User: What chemical problem does this site on a Paenibacillus stalk domain-containing protein pose for a nanobody?

Target: MSCVTPVSKQLFVPAKAAFEAKGAKFSADTKVITVTKGSNKLEFPVYKSIATLNGKHSTLNGVIVFNGIDYFVPQQAIDLIQ

Starting nanobody: QVQLVESGGGLVQAGGSLRLSCAASGSTFKILEMGWYRQAPGKQREVVATSTRNGITDYADSVKGRFTISRDNDKNTVDLQMNNLKPEDTADYYCRAFYSLSGGVYALYWGQGTQVTVSS

Computed backbone of the complex, before any changes:
Amino acid sequence: MSCVTPVSKQLFVPAKAAFEAKGAKFSADTKVITVTKGSNKLEFPVYKSIATLNGKHSTLNGVIVFNGIDYFVPQQAIDLIQ
Amino acid sequence: QVQLVESGGGLVQAGGSLRLSCAASGSTFKILEMGWYRQAPGKQREVVATSTRNGITDYADSVKGRFTISRDNDKNTVDLQMNNLKPEDTADYYCRAFYSLSGGVYALYWGQGTQVTVSS
């Protein structure tokens, strides 16, 4: 029985509430989440594990998810914007 | 404790059809979203189709009109009907489930995958 990697648990937070709590402006459509704060622009393509801060890529430890009501990001994503 | 089991993969001729199925077990927590992803050799894993608990679906542009996702909330299953298959659809297909856990915590779980090979 092989069970090394079949199920992975990664923690997520509701993106709009979490970024707005940091004073950022949140917008999203079916393709991308956009978060702005001051001169910083952070983007997350939905269903991908990529973040872009002012054009610079980083890799997330989970994919961006939409549940029909809210967008969710891995917890690490919140720290990408100060 | 959460298990996602995919089935239905195999070898099929171009133009043919396959139906993938994924069953989630091992938890009573609510599944907010389920979906199918795929990864071809040498490529990044990409979304194929998603289905939310309240019935919203989304598809990759490359599969629109050919693939149909359906979800059974009572059985915690998600199926992918794949029609008019093309060699470029060849990949490992992975089931994924997004859970609402207790205490306002959310988690994402992946299955082991099932291989689909489309021959010309």
């Amino acid at each position: 029985m092989s069970c090394v990697t079949p199920v992975s648990k990664q923690l997520f937070v509701p993106a709009k509430a979490a970024f707005e709590a940091k004073g950022a402006k949140f917008s999203a459509d079916t393709k991308v989440i956009t978060v702005t704060k001051g001169s910083n622009k952070l983007e997350f393509p939905v269903y991908k594990s990529i973040a872009t801060l002012n054009g610079k890529h980083s890799t997330l430890n989970g994919v961006i998810v939409f549940n029909g009501i809210d967008y969710f990001v891995p917890q690490q994503a919140i720290d990408l914007i100060q | 404790q959460v298990q996602l089991v995919e089935s239905g993969g195999g070898l099929v001729q171009a133009g043919g059809s396959l139906r993938l199925s994924c069953a989630a077990s091992g938890s009573t927590f609510k599944i907010l979203e389920m979906g199918w992803y795929r990864q071809a050799p040498g490529k990044q894993r990409e979304v194929v189709a998603t289905s939310t608990r309240n019935g919203i679906t989304d598809y990759a542009d490359s599969v629109k009109g050919r693939f149909t996702i359906s979800r059974d909330n009572d059985k915690n299953t998600v199926d992918l009907q794949m029609n008019n298959l093309k060699p470029e659809d060849t990949a490992d297909y992975y089931c994924r489930a997004f859970y609402s856990l207790s205490g306002g915590v959310y988690a994402l779980y992946w299955g082991q995958g099932t291989q689909v090979t489309v021959s010309s």

Expert: It mixes aromatic and aliphatic side chains with polar strand edges and loops, so a binder must cover greasy surface without stranding hydrogen-bonding groups. All structures and outcomes here are computed, not measured. Numbering runs sequentially along each chain.

User: Binder L108, in CDR3, touches target F12 and V65 and pairs backbones with Q10. Should I expect L108I to change binding?

Expert: Yes, for the worse, in the prediction. No reliable pose emerges; branching beside the backbone may disturb the pairing.

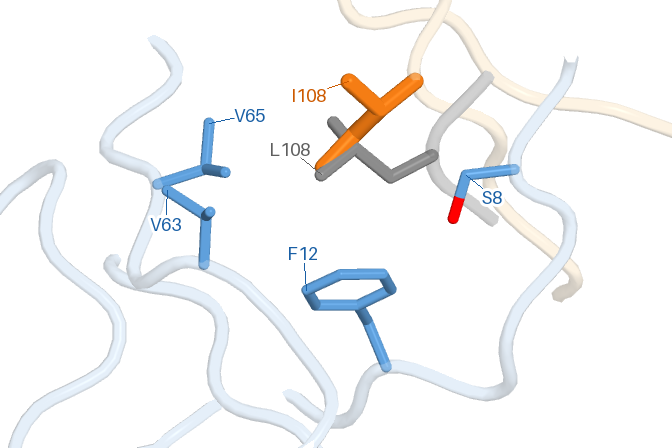
L108I near target F12, V63 and V65, with the old side chain gray, the new orange and target residues blue. Dashes in these pictures mark polar contacts in a single prediction; the description keeps to bonds found in a majority of the models.

User: Binder A107 rests against target K9. Does A107V bind more tightly?

Expert: No, about as tightly, by the prediction. Valine keeps that contact, apparently adding little. The start remains the working design.

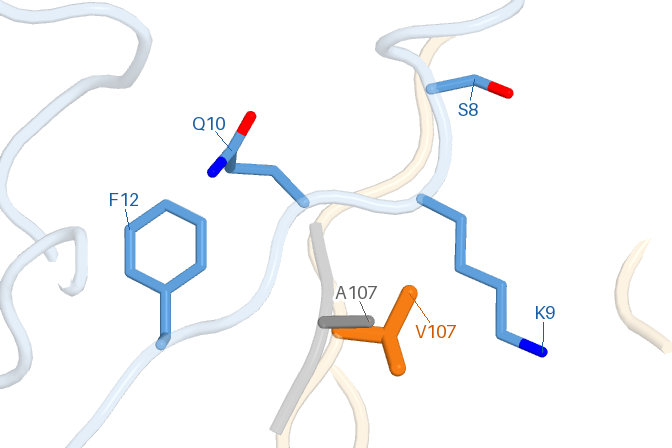
A107V near target K9, Q10 and F12.

User: In CDR2, binder I56 touches target G68. Does I56W compromise binding?

Expert: No, it is predicted to roughly match. Tryptophan meets target F66 instead, perhaps an even trade, and is not kept.

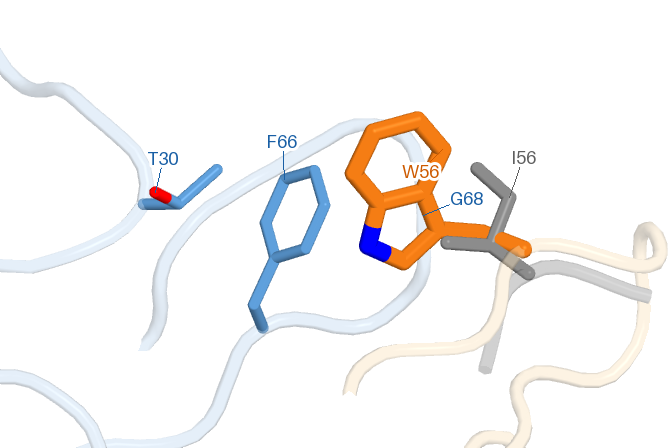
I56W near target F66 and G68.

User: In CDR1, binder E33 lies against target V65. Should E33Y change binding?

Expert: Yes, predicted binding worsens. The model finds no convincing placement, possibly because the ring is too bulky here.

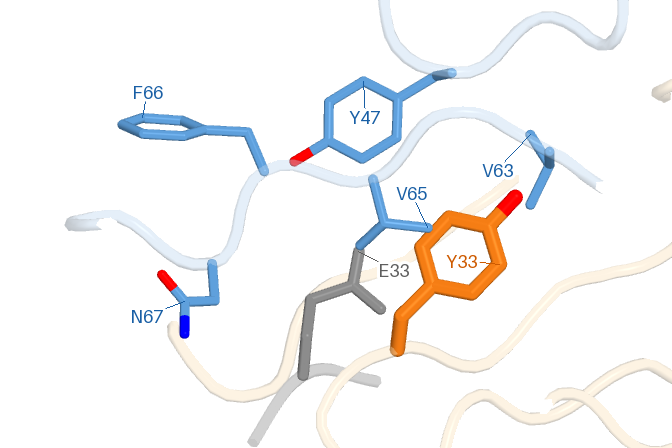
E33Y near target Y47, V65 and F66.

User: Binder T50 touches and hydrogen-bonds to target Y47. Does T50Q bind more tightly?

Expert: No, less tightly, as modelled. Its pose is uncertain; glutamine may overshoot a partner that threonine's short hydroxyl reaches.

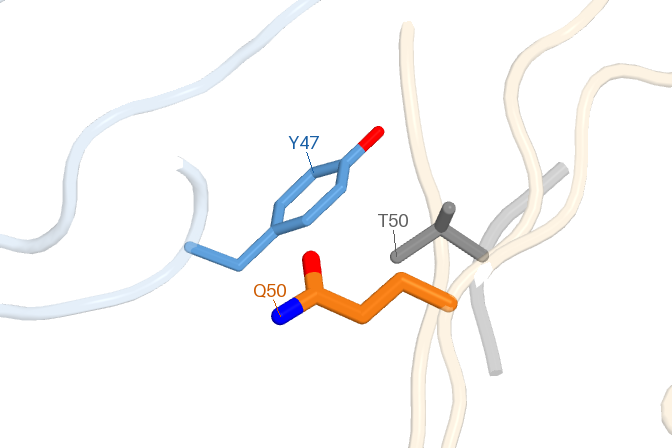
T50Q beside target Y47.

User: Binder I31 has no steady target contact, while E33 touches target V65. Does I31V/E33N compromise binding?

Expert: No, it is a predicted improvement and becomes the working design. V31 still lacks steady contact. N33 keeps V65 and hydrogen-bonds to target Y47 and the F66 backbone. The pose shifts, with binder Y37 bonding to the Y47 backbone. The new bonds plausibly help, but neither mutation is isolated.

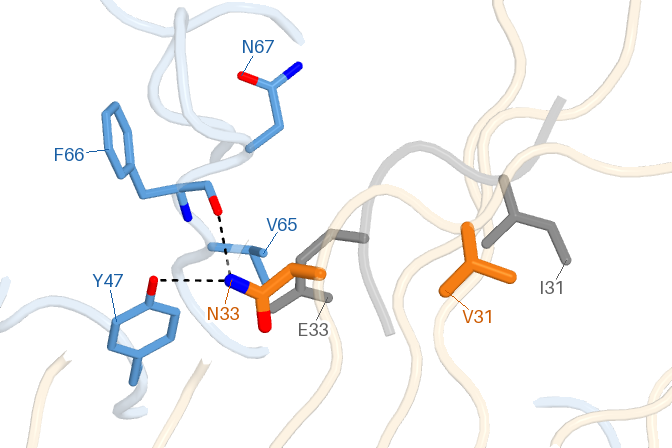
I31V/E33N with target Y47, V65, F66 and N67.

User: Binder F98, in CDR3, nestles against target F12, V65 and F72. Should F98V change binding?

Expert: Yes, the prediction is far worse, with no dependable pose. Valine probably cannot span that hydrophobic cluster.

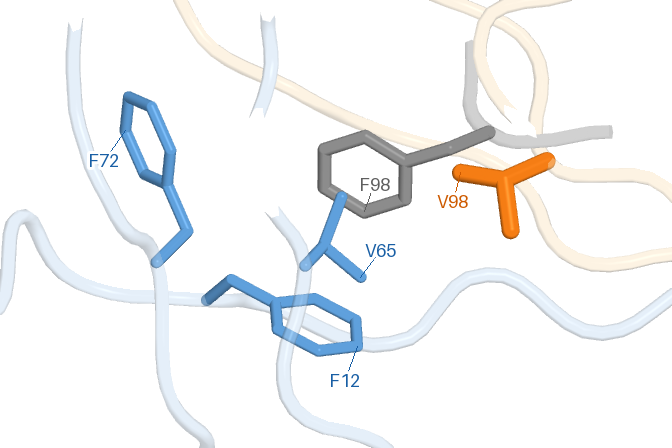
F98V near target F12, V65 and F72.

User: Binder S100 lacks steady contact, and L108 now touches target V63. Does S100R/L108Q bind more tightly?

Expert: Yes, more tightly in the prediction, so both mutations carry forward. R100 makes no steady contact, while Q108 touches target Q10 and F12 and hydrogen-bonds to Q10. The pose shifts again: binder D58 meets target Y47, R96 bonds to the V63 backbone, and Y37 loses its bond. The amide may suit this polar edge, though the credit cannot be divided.

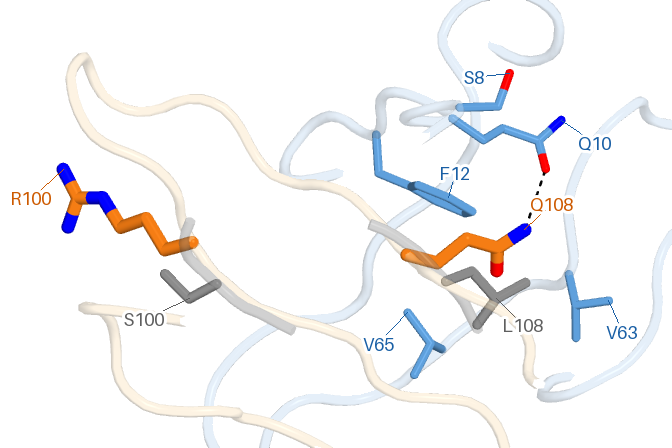
S100R/L108Q with target Q10, F12 and V63.

User: Binder I56 now leans on target F66. Does I56T compromise binding?

Expert: Yes, severely, in the model, leaving no credible pose. Since tryptophan was tolerated earlier, this position probably needs hydrophobic bulk.

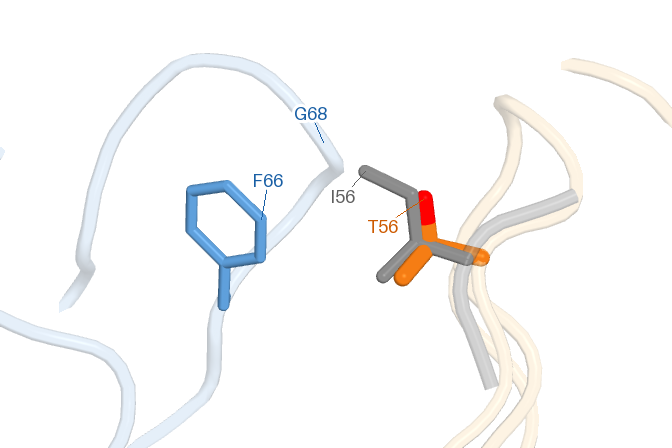
I56T, laid onto the earlier design's pose, near target F66 and G68.

User: Binder T52, in CDR2, touches target F66, N67 and G68. Should T52I change binding?

Expert: Yes, it is computed to be much worse. The placement becomes uncertain, perhaps because a larger, nonpolar group crowds this loop.

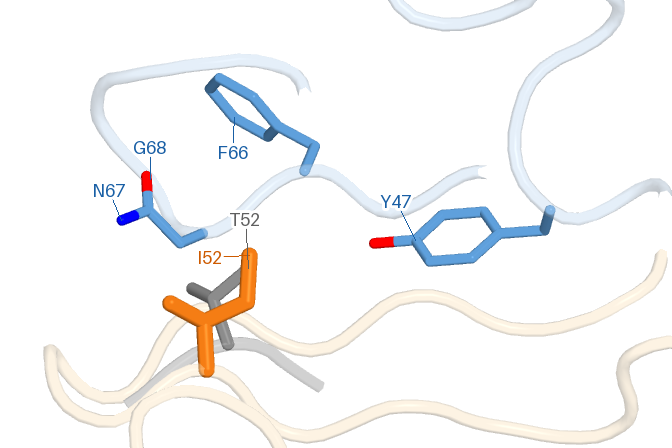
T52I near target F66, N67 and G68.

User: Binder L32 touches target N67, and A107 touches K9. Does L32V/A107F bind more tightly?

Expert: No, far less tightly, by the prediction, and no pose is trustworthy. Valine might lose reach or phenylalanine might crowd the strand; this step cannot separate them.

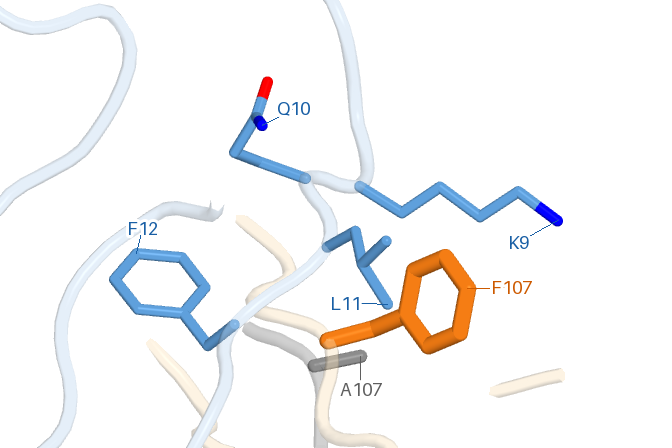
A107F near target K9, Q10 and F12.

User: Binder Y99, in CDR3, has no steady target contact. Does Y99V compromise binding?

Expert: No, predicted binding improves, giving a new working design. V99 has no steady contact either. Binder Q108 gains a bond to the target's V63 backbone and Y37 regains its bond, while T50 and R96 lose theirs. These exchanges do not clearly explain the gain; loop shape may matter.

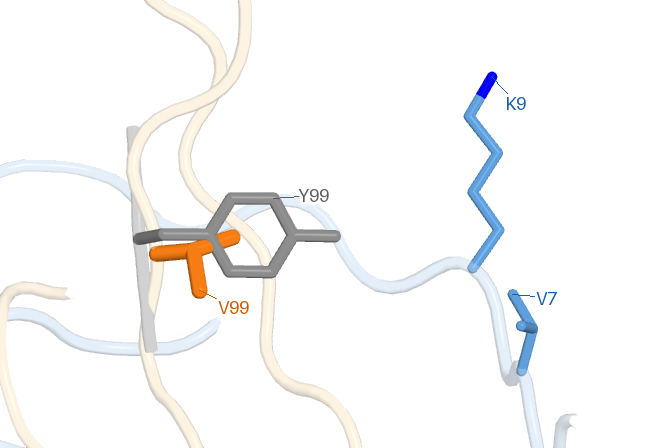
Y99V with target V7 and K9.

User: Binder N33 touches target V65 and bonds to Y47 and the F66 backbone. Should N33D change binding?

Expert: Yes, the computed result is far worse. Aspartate scarcely reaches those residues, and binder L32 and D58 lose contacts too. It is similar in size but charged and lacks the amide's hydrogen-bond donor, which likely matters.

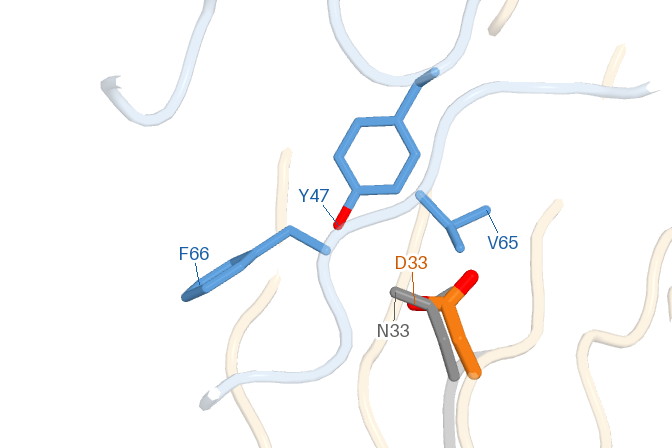
N33D near target Y47, V65 and F66.

User: Binder Q108 touches target F12 and V63, bonding to the latter's backbone. Does Q108S bind more tightly?

Expert: No, much less tightly, as predicted, with no well-defined pose. Serine is polar but probably too short to bridge them.

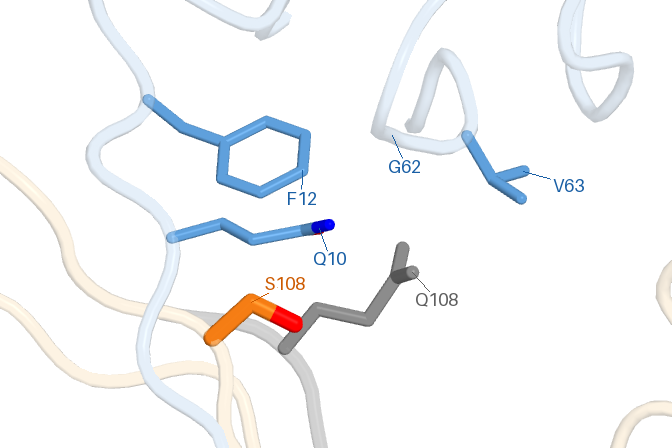
Q108S near target Q10, F12 and V63.

User: Binder N33 contacts target Y47, V65 and F66, while F98 covers F12, V65 and F72. Does N33S/F98V compromise binding?

Expert: Yes, badly, in the prediction. No reliable complex emerges. F98V alone was already very damaging, so serine's own effect is unknown.

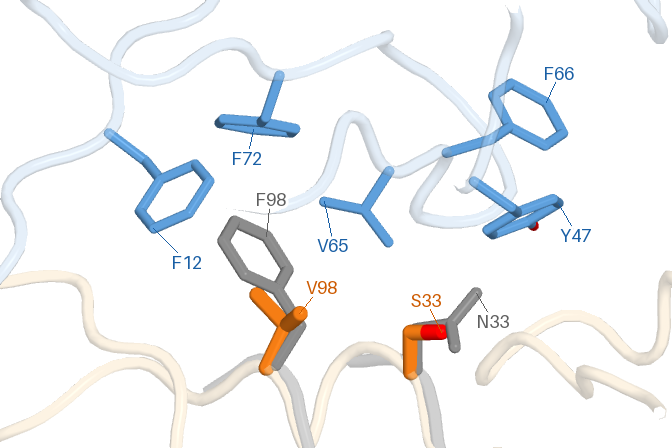
N33S/F98V, laid onto the earlier design's pose, near target F12, Y47, V65, F66 and F72.

User: Binder D58, in CDR2, rests against target Y47. Should D58N change binding?

Expert: Yes, for the better, as modelled, and it is kept. N58 still touches Y47. Binder T50 and R96 recover their bonds and Y106 regains target P14, while Y37 loses its bond. A neutral amide may sit more comfortably against the ring than a carboxylate.

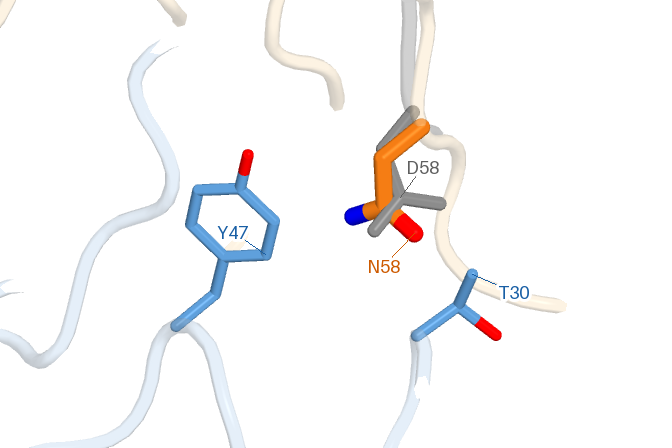
D58N with target T30 and Y47.

User: Which design is best overall?

Expert: The one carrying I31V/E33N/D58N/Y99V/S100R/L108Q. It is predicted to bind far better than the start, with a confidently modelled interface.

Final nanobody: QVQLVESGGGLVQAGGSLRLSCAASGSTFKVLNMGWYRQAPGKQREVVATSTRNGITNYADSVKGRFTISRDNDKNTVDLQMNNLKPEDTADYYCRAFVRLSGGVYAQYWGQGTQVTVSS

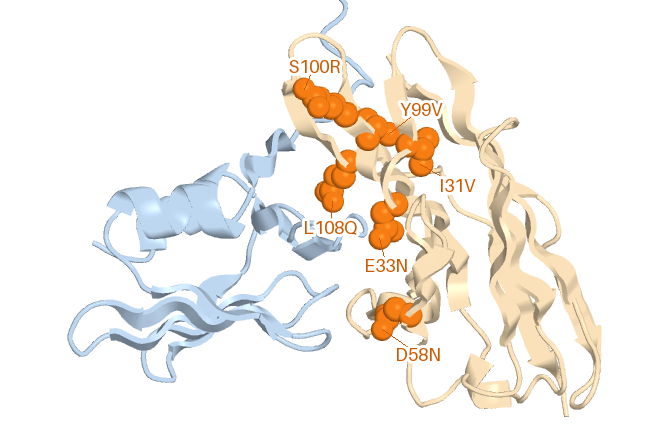
The final complex, target pale blue and binder pale orange, with side chains that differ from the start as orange spheres.

User: What does this target want from a binder?

Expert: The predictions favor an aromatic centre flanked by neutral polar groups. Binder F98 and Y106 cover target F12 and F72, with Y106 also pairing backbones with F12. Around target Y47, they favor asparagine at binder 33 and 58 and a short hydroxyl at 50. Binder 108 suits a long side chain such as glutamine, which joins R96 at the target's V63 backbone while framework Y37 and W110 touch that residue. Near target F66, they favor small threonine at binder 52 and hydrophobic bulk at 56. Away from the contacts, valine beats tyrosine at binder 99.

They disfavor shrinking binder 98, an acid or tyrosine at 33, glutamine at 50, isoleucine at 52, threonine at 56, and isoleucine or serine at 108.